# Reading an antibody interface on cytochrome c

The surface this antibody Fv covers on cytochrome c is mostly helical, with a short loop running between helices. It mixes charged and amide side chains with nonpolar ones such as phenylalanine and leucine. Every structure and binding effect described here is computed, not measured.

The target sequence: MKKIICAIFFGTCLLSTSLYASTVKGKIFYAQYLKPVCGFNGEVMGKKHTVSEWKTFYDNNQLSLAIKALCPNAPLMTTEKDLTNLYHFLSSFASDSGNVPSCN

The starting antibody: VH: EVQLVQSGAEVKKPGSSVKVSCKASGGTFRKGNISWVRQAPGQGLEWMGVIVPILGATDYAQKFQGRVTITADESTSTAYMELSSLRSEDTAVYYCARQEWGDDDSGVTYWGQGTLVTVSS VL: NFMLTQPHSVSESPGKTVTISCTRSSGSIDFRKVQWYQQRPGSAPTTVIYRDSERPSGVPDRFSGSIDSSSNSASLTISGLKTEDEADYYCQSNGVSRNNVVFGGGTKLTVL

Modelled complex:
Amino acid sequence: MKKIICAIFFGTCLLSTSLYASTVKGKIFYAQYLKPVCGFNGEVMGKKHTVSEWKTFYDNNQLSLAIKALCPNAPLMTTEKDLTNLYHFLSSFASDSGNVPSCN
Amino acid sequence: EVQLVQSGAEVKKPGSSVKVSCKASGGTFRKGNISWVRQAPGQGLEWMGVIVPILGATDYAQKFQGRVTITADESTSTAYMELSSLRSEDTAVYYCARQEWGDDDSGVTYWGQGTLVTVSS
Amino acid sequence: NFMLTQPHSVSESPGKTVTISCTRSSGSIDFRKVQWYQQRPGSAPTTVIYRDSERPSGVPDRFSGSIDSSSNSASLTISGLKTEDEADYYCQSNGVSRNNVVFGGGTKLTVL
Repeated sequence: MKKIICAIFFGTCLLSTSLYASTVKGKIFYAQYLKPVCGFNGEVMGKKHTVSEWKTFYDNNQLSLAIKALCPNAPLMTTEKDLTNLYHFLSSFASDSGNVPSCN
Repeated sequence: EVQLVQSGAEVKKPGSSVKVSCKASGGTFRKGNISWVRQAPGQGLEWMGVIVPILGATDYAQKFQGRVTITADESTSTAYMELSSLRSEDTAVYYCARQEWGDDDSGVTYWGQGTLVTVSS
Repeated sequence: NFMLTQPHSVSESPGKTVTISCTRSSGSIDFRKVQWYQQRPGSAPTTVIYRDSERPSGVPDRFSGSIDSSSNSASLTISGLKTEDEADYYCQSNGVSRNNVVFGGGTKLTVL
């Protein structure tokens, strides 16, 4: 089976170190604070909505409510940075993202 | 255009409940939110809560948690706000306010005409 | 929780320009969009600015909105003041972790 290699030229996997770092921080945040109370990993949550839907919720101050709708026991995210990181992570695994689970 | 038409004025006794309706026309009911906002005589605007129909989810201001219930009926494009255990300080004009959502950003907020709820013994 | 602080009242003469400030007490003003509402006596609010600086259709271009990141504030500017601009003005934004909507205390604009 041929591995999918994310090239810098396409830019989709490595658009910026800042965006990649935000996505990684969002994954860590989910694993630490959300996964224990939700019972499923963040990839599962991310696939519940499209890229456009996740962006709509984020832009309209509904991201926390969208997460709570999928995980009623989710804690409140109290910082802008946590919400931004979580948004980038969840949207990277959106149902229509085309993202491959691993580039390893 | 989005238009919001609310139910008529109500006079209530302390301890009772009130349920105000807000019918939306125009736009796509699922793609947006509906907030309830009240204004006591001579006072500013006070947010009570929100319903997001596409999420099937509500959130309430802490002050009203336990007394307010916001619902929506997508088939009639109507939202409802019920406030229980009414007190005289609940006398206010109650507004519904709808923010339409575009694909990439928030839209304009449209306001209902308001519903006066008077709580008196 | 956070607060949006507006001046209680402002006044200015017809034809002049007024600016109404709206300062956010915590969290960055840049993180959430600011709306501005006009409310004439006895009437429902109407939107004059949304998404910091956008005007709805039908709102005159003499209404403008801006953000000052350094002071953590938004401003509504009304140029060419008319007597019909006399109203209460509210800024509004949102909390970070909740869907909570916060209004400023309101500013009464008098056009003398």

Numbering is sequential along each chain and follows no antibody scheme. Antibody residues carry a VH or VL label, and unlabelled residues belong to the target. Each mutant is built on the current lead, the best design so far, and compared with it.

## The third loops of VH and VL

Versus the starting design, the mutant combining VH Asp105Gly, VL Asn94Tyr and VL Val96Thr is predicted to bind far better. VH Asp105 only grazes Asn60, whereas the glycine makes a backbone hydrogen bond to Ser52, as VH Gly102 now does too. Glycine's flexibility may let the loop settle against the helix.

VL Tyr94 packs and hydrogen-bonds at Asn60, where the shorter asparagine did both at Asn61. VL Thr96 gives up valine's packing on Thr79, Glu80 and Leu83. Elsewhere, VH Ile54 reaches Glu53 and VH Leu55 reaches Ala69, while VH Trp101 leaves Asn60 and Gln62. No single change can take the credit, and all three carry forward as the current lead.

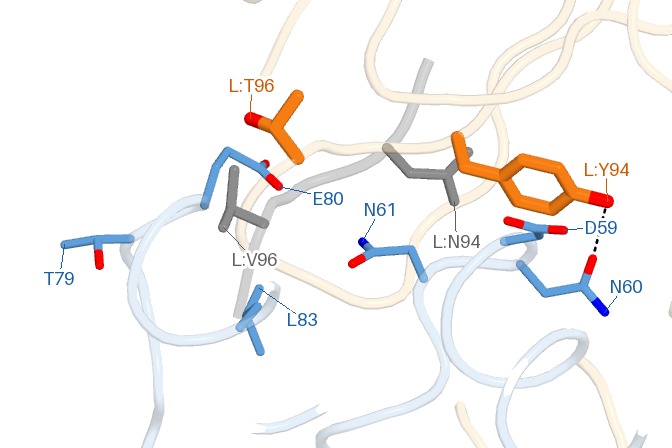
VL Val96Thr and VL Asn94Tyr near Asn60, Asn61 and Glu80, with old side chains in gray, new ones in orange and target residues in blue. Here and below, any dashes link polar atoms that lie close in one sampled model; the text counts only contacts that most of the models share.

With VL Asn99Ser, modelled binding holds about steady. The asparagine has no lasting target contact, while the serine hydrogen-bonds to the backbone of Asn61. The first VL loop also gains contacts with Tyr58, Glu80 and Leu83, but VH Leu55 loses Ala69. New hydrogen bonds need not bring a net gain, since polar groups must give up water to form them. The lead is unchanged.

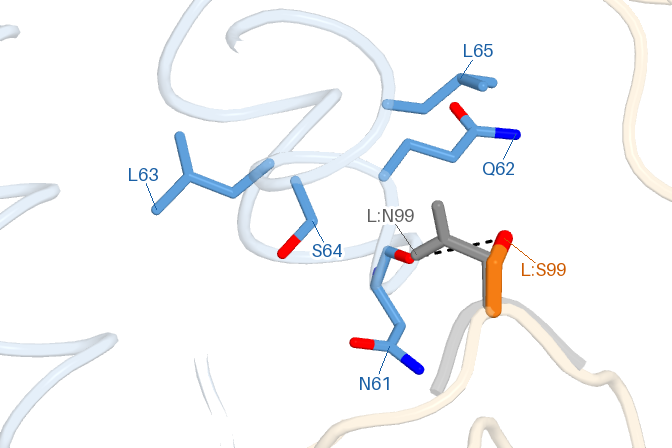
VL Asn99Ser beside the target stretch from Asn61 to Leu65.

The interface after VH Trp101Ser is predicted to be far less stable. Tryptophan lies against Thr56 and Phe57, and serine keeps only Thr56. The backbone bonds from VH Gly102 and VH Gly105 to Ser52 also disappear, suggesting that the large ring both covers nonpolar surface and helps position its loop. The tryptophan stays.

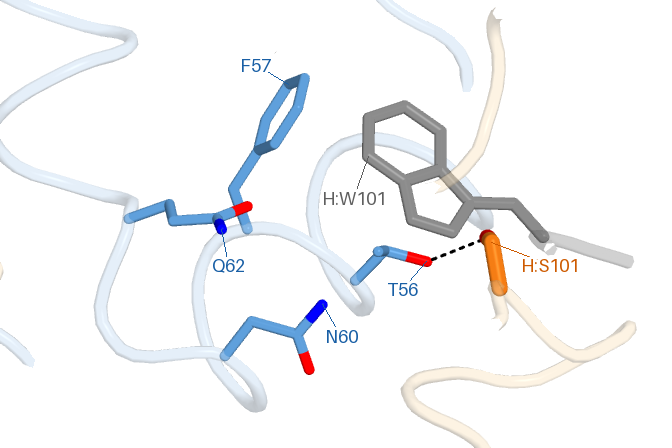
VH Trp101Ser with Thr56, Phe57, Asn60 and Gln62.

Set VH Asp103Thr, VH Ser106Asp and VL Gly95Glu against the current lead, and the computed advantage goes to the lead by a wide margin. VL Glu95 preserves the backbone bond to Asn61, but VH position 103 loses its backbone bond to Ser52, and VH position 106 its bond to Thr56. VH Gly102 lets go of Ser52 as well. A loosened third VH loop is a plausible cause, though the changes cannot be separated.

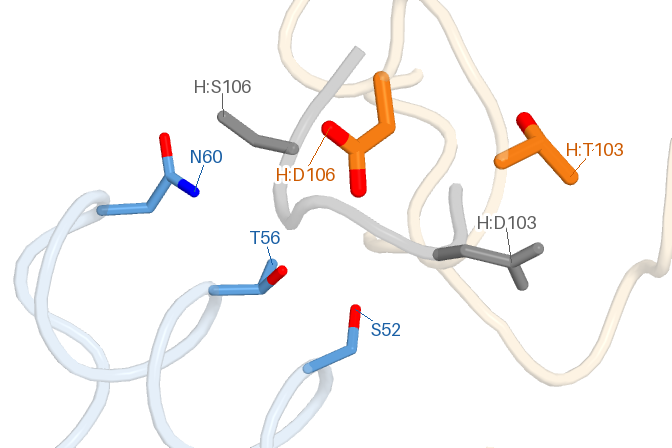
VH Ser106Asp and VH Asp103Thr near Ser52, Thr56 and Asn60.

## The VL side, facing Asp59 and Glu80

If VL Phe31Ser, VL Thr96Ser and VL Ser97Asp were made together, binding would be expected to suffer badly. The phenylalanine rests on Tyr58 and Glu80, while its replacement keeps only Glu80. The other two positions trade glancing contact with Asn61 for equally faint contact around Thr78. Lost aromatic packing, or an added negative charge in the region of Glu80, could contribute. None of the changes is kept.

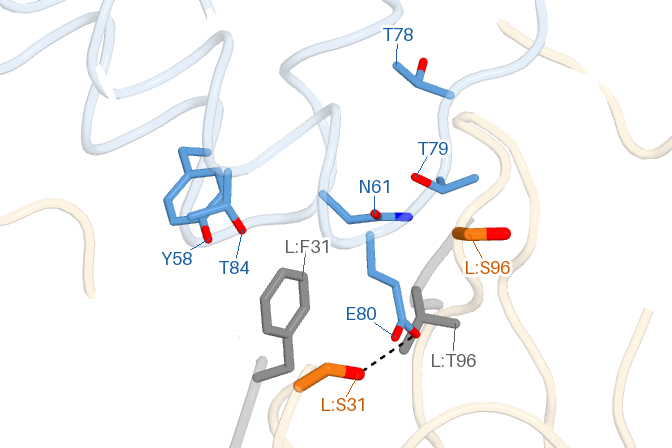
VL Thr96Ser and VL Phe31Ser with Tyr58, Asn61, Thr78 and Glu80.

For VL Lys33Arg, predicted binding goes down sharply. Lysine packs against Asp59. Arginine forms a salt bridge there, but also brings its positive charge close to Lys55, and VL Arg98 ends up near Lys68. Repulsion between like charges may outweigh the new bridge, so a charge pair is best judged along with its neighbours. The lead keeps lysine.

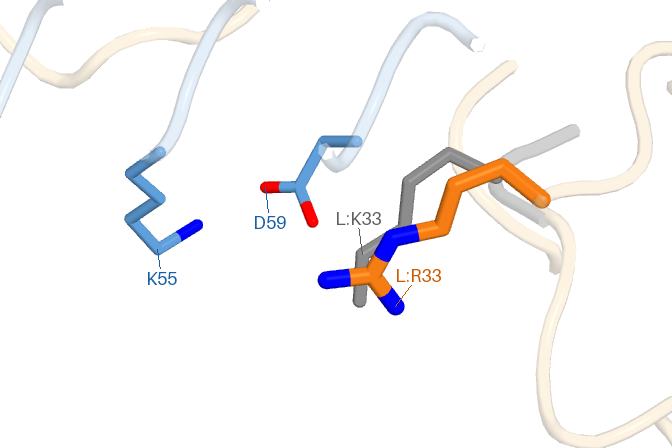
VL Lys33Arg with Lys55 and Asp59.

## Around Leu65, Ser52 and the target's central loop

Compared with the current lead, VH Thr58Val is predicted to bind about equally well. Both side chains merely brush Leu65, so exchanging a hydroxyl for a methyl group probably alters little that the target feels. The change is not adopted.

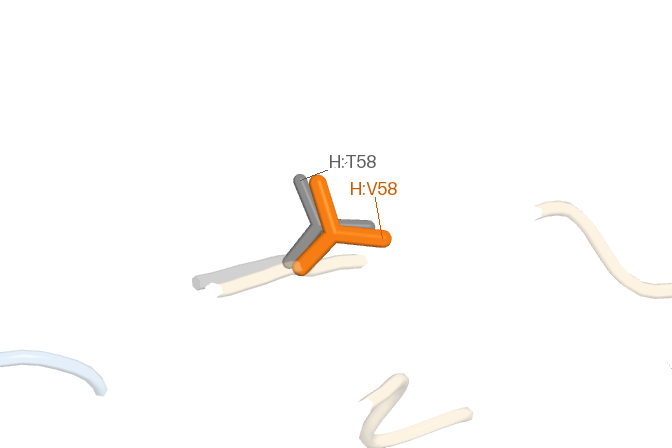
VH Thr58Val, with no target residue close enough to be drawn.

Trying VH Asp103His leaves binding roughly level in the model. Either residue bonds to Ser52 through its backbone, which may explain why such a different side chain is tolerated. VH Ile54 loses its contact with Glu53, and the lead stays as it is.

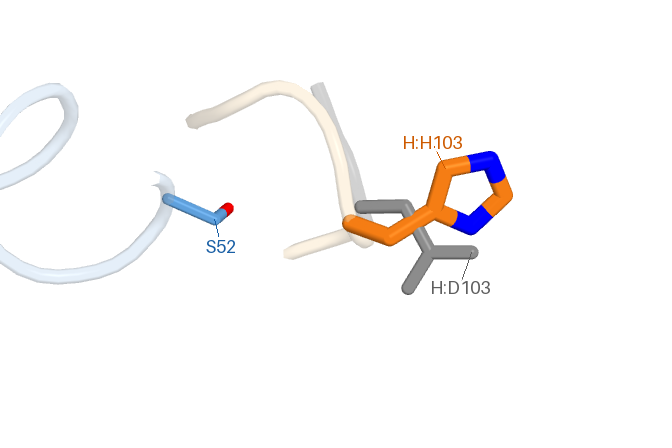
VH Asp103His next to Ser52.

After VH Trp101Tyr, VL Arg32Glu and VL Thr96Gln, the modelled interface is far less stable. In the lead, the tryptophan covers Thr56 and Phe57, the arginine packs and hydrogen-bonds at Asn61, and the threonine skims Asn61. The mutant cannot be placed reliably on the target, so there are no new contacts to explain the result. It is set aside.

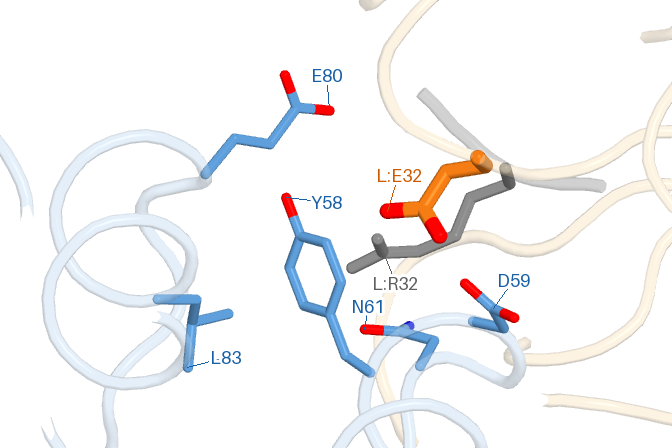
VL Arg32Glu with Tyr58, Asp59, Asn61 and Glu80.

Between VH Asn33Asp and the current lead, the predicted advantage goes to the mutant. Asparagine sits at the fringe of Asn60 and Gln62, whereas aspartate makes a hydrogen bond to Gln62. A carboxylate is a strong acceptor for glutamine's amide hydrogens and takes up almost the same room as asparagine, which likely accounts for the gain. This mutant becomes the current lead.

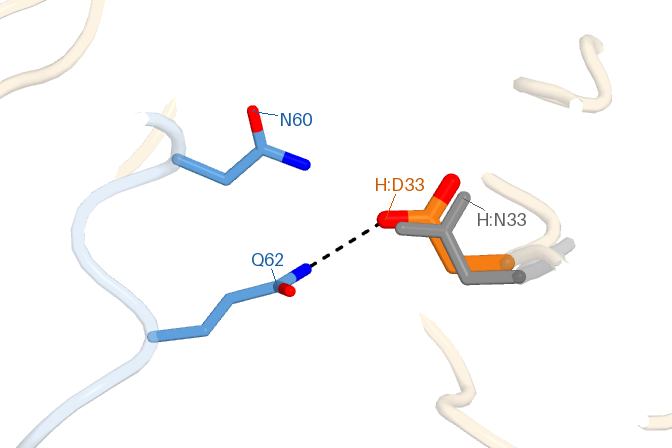
VH Asn33Asp with Asn60 and Gln62.

Making VH Asp103Thr, VL Tyr94Ile and VL Asn100Ser would be expected to weaken binding. This time VH Thr103 retains the backbone bond to Ser52. VL Ile94 still leans on Asn60 but has no hydroxyl to bond with, and VL Ser100 loses asparagine's hydrogen bond to Asn61. The contacts point toward the VL changes without isolating either, and the lead stands.

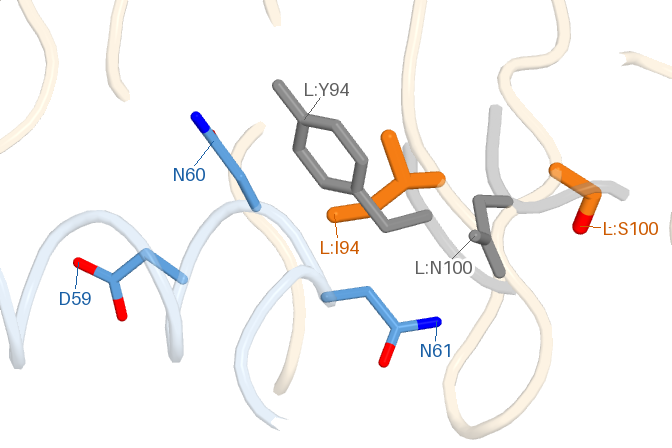
VL Tyr94Ile and VL Asn100Ser beside Asp59, Asn60 and Asn61.

## The nonpolar patch around Phe57

With VH Leu55Phe, computed binding falls steeply. Both residues touch Phe57, Leu65, Ala66 and Ala69, but the neighbours shift: VH Ile54 loses Phe57, and VH Ala57 loses Leu65. The larger, rigid ring may prop the loop away from a patch that leucine fits closely. Leucine is retained.

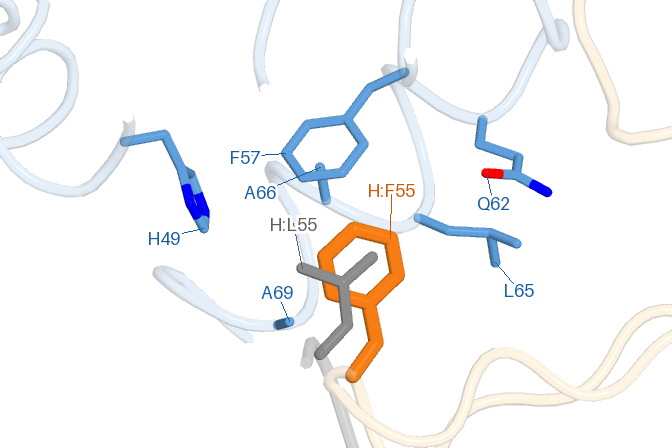
VH Leu55Phe among Phe57, Leu65, Ala66 and Ala69.

Versus the current lead, VH Ala57Ile is predicted to bind worse. Alanine contacts Leu65, isoleucine extends to Ala69 as well, and VH Asp59 joins in against Leu65. These added contacts do not explain the decline, although crowding is one possibility. The lead keeps alanine.

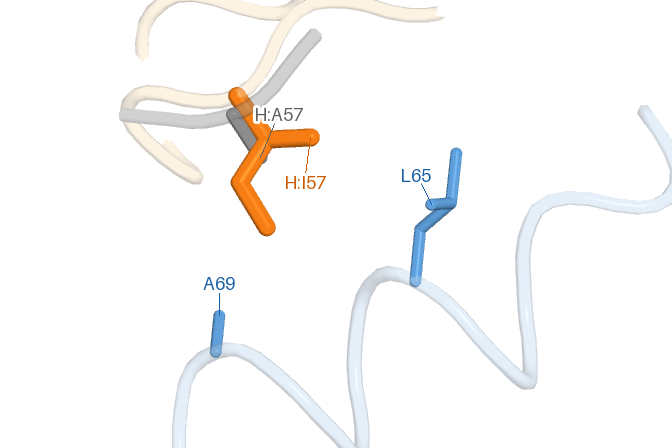
VH Ala57Ile with Leu65 and Ala69.

When VH Trp101Thr is tried, modelled binding drops. Threonine sits against Ser52 and Glu53 in place of Thr56 and Phe57. The loop finds new hydrogen bonds, from VH Gly105 to Thr56 and from VH Ser106 to Asp59, but these apparently cannot replace the ring's packing on Phe57. The change is left behind.

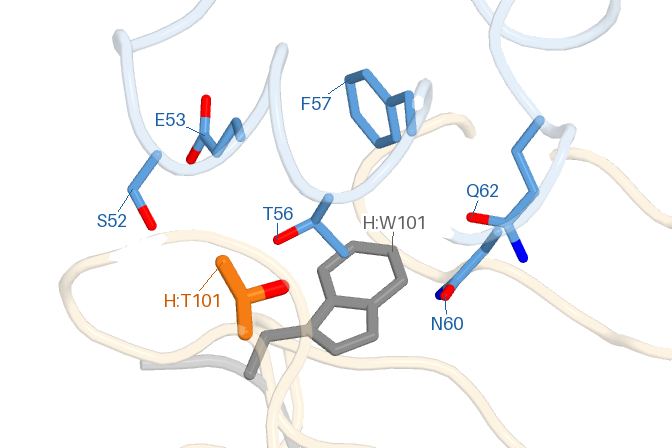
VH Trp101Thr with Ser52, Glu53, Thr56 and Phe57.

## Across the interface, from Thr56 to Glu80

The interface carrying VH Val50Thr, VH Thr58Trp and VL Tyr94Asn is predicted to be much less stable. The two VH positions remain marginal, near Gln62 and Leu65 respectively. VL Asn94 packs on Asn61 and gives up tyrosine's hold on Asn60. VL Lys33 also leaves Asp59, and the third VH loop loses backbone bonds to Ser52 and Thr56. Removing the tyrosine is a reasonable suspect, though the VH changes could act indirectly. The lead is unchanged.

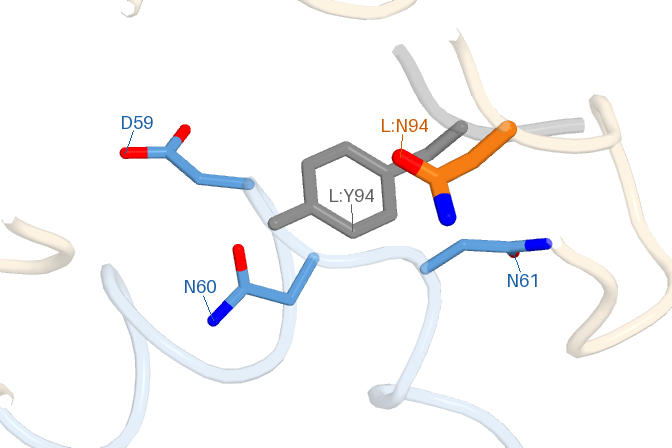
VL Tyr94Asn with Asp59, Asn60 and Asn61.

In VH Trp101Val versus the current lead, predicted binding favors the lead. Valine contacts Ser52, Glu53 and Thr56 but misses Phe57, which tryptophan reaches. New backbone bonds to Thr56 and Asp59, and a salt bridge from VL Arg32 to Glu80, do not make up the difference. Being nonpolar seems insufficient here without the ring's reach.

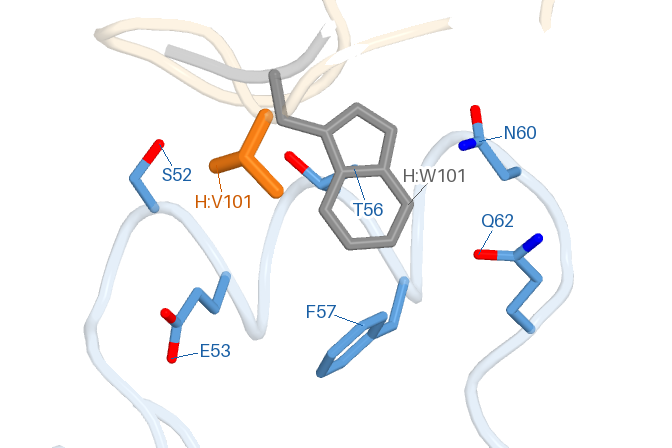
VH Trp101Val near Ser52, Glu53, Thr56 and Phe57.

If VL Phe31Thr were made, predicted binding would be essentially untouched. In this lead the phenylalanine packs only on Glu80, and threonine does the same, while VL Arg32 gains a salt bridge to that glutamate. An aromatic ring therefore looks dispensable here, which cautions against blaming its loss alone in the earlier mutant containing VL Phe31Ser. The change is not carried forward.

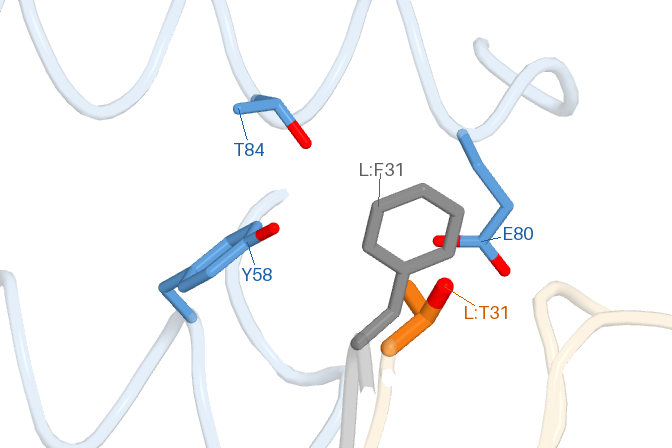
VL Phe31Thr with Tyr58, Glu80 and Thr84.

## The whole interface

The best design in the series carries VH Asn33Asp, VH Asp105Gly, VL Asn94Tyr and VL Val96Thr. It is predicted to bind far better than the start, and its interface is modelled with confidence.

Its sequence: VH: EVQLVQSGAEVKKPGSSVKVSCKASGGTFRKGDISWVRQAPGQGLEWMGVIVPILGATDYAQKFQGRVTITADESTSTAYMELSSLRSEDTAVYYCARQEWGDDGSGVTYWGQGTLVTVSS VL: NFMLTQPHSVSESPGKTVTISCTRSSGSIDFRKVQWYQQRPGSAPTTVIYRDSERPSGVPDRFSGSIDSSSNSASLTISGLKTEDEADYYCQSYGTSRNNVVFGGGTKLTVL

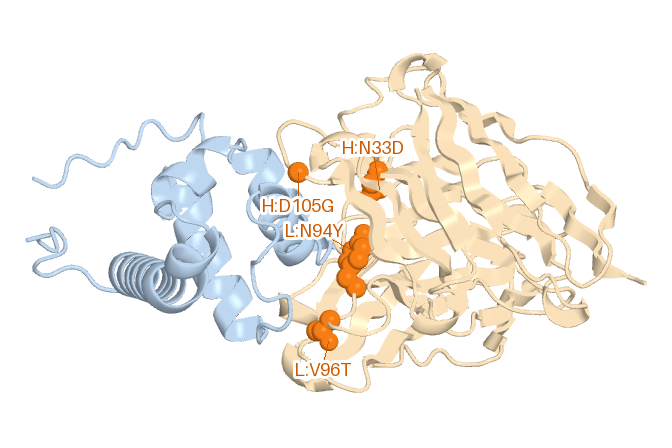
The final complex, with the target in pale blue, the antibody in pale orange and side chains that differ from the start as orange spheres.

On this target's nonpolar patch, the predictions favor side chains of well-matched size. Tryptophan at VH 101 spans Thr56 and Phe57 and outranks serine, threonine and valine, all of which lose Phe57. Nearby, extra bulk is disfavored: leucine beats phenylalanine at VH 55, and alanine beats isoleucine at VH 57.

Along Asn60, Asn61 and Gln62, the predictions favor hydrogen-bonding partners. Aspartate at VH 33 has the cleanest support, while tyrosine at VL 94 and asparagine at VL 100 are supported only by combined changes. The same caution applies to glycine at VH 105, part of a loop whose backbone bonds to Ser52 and Thr56.

The models leave some freedom, accepting valine at VH 58, histidine at VH 103, threonine at VL 31 and serine at VL 99. They argue against shrinking VH Trp101, enlarging the residues packed against Leu65, pulling the third VH loop off Ser52, or placing arginine at VL 33, where pairing with Asp59 also brings it close to Lys55.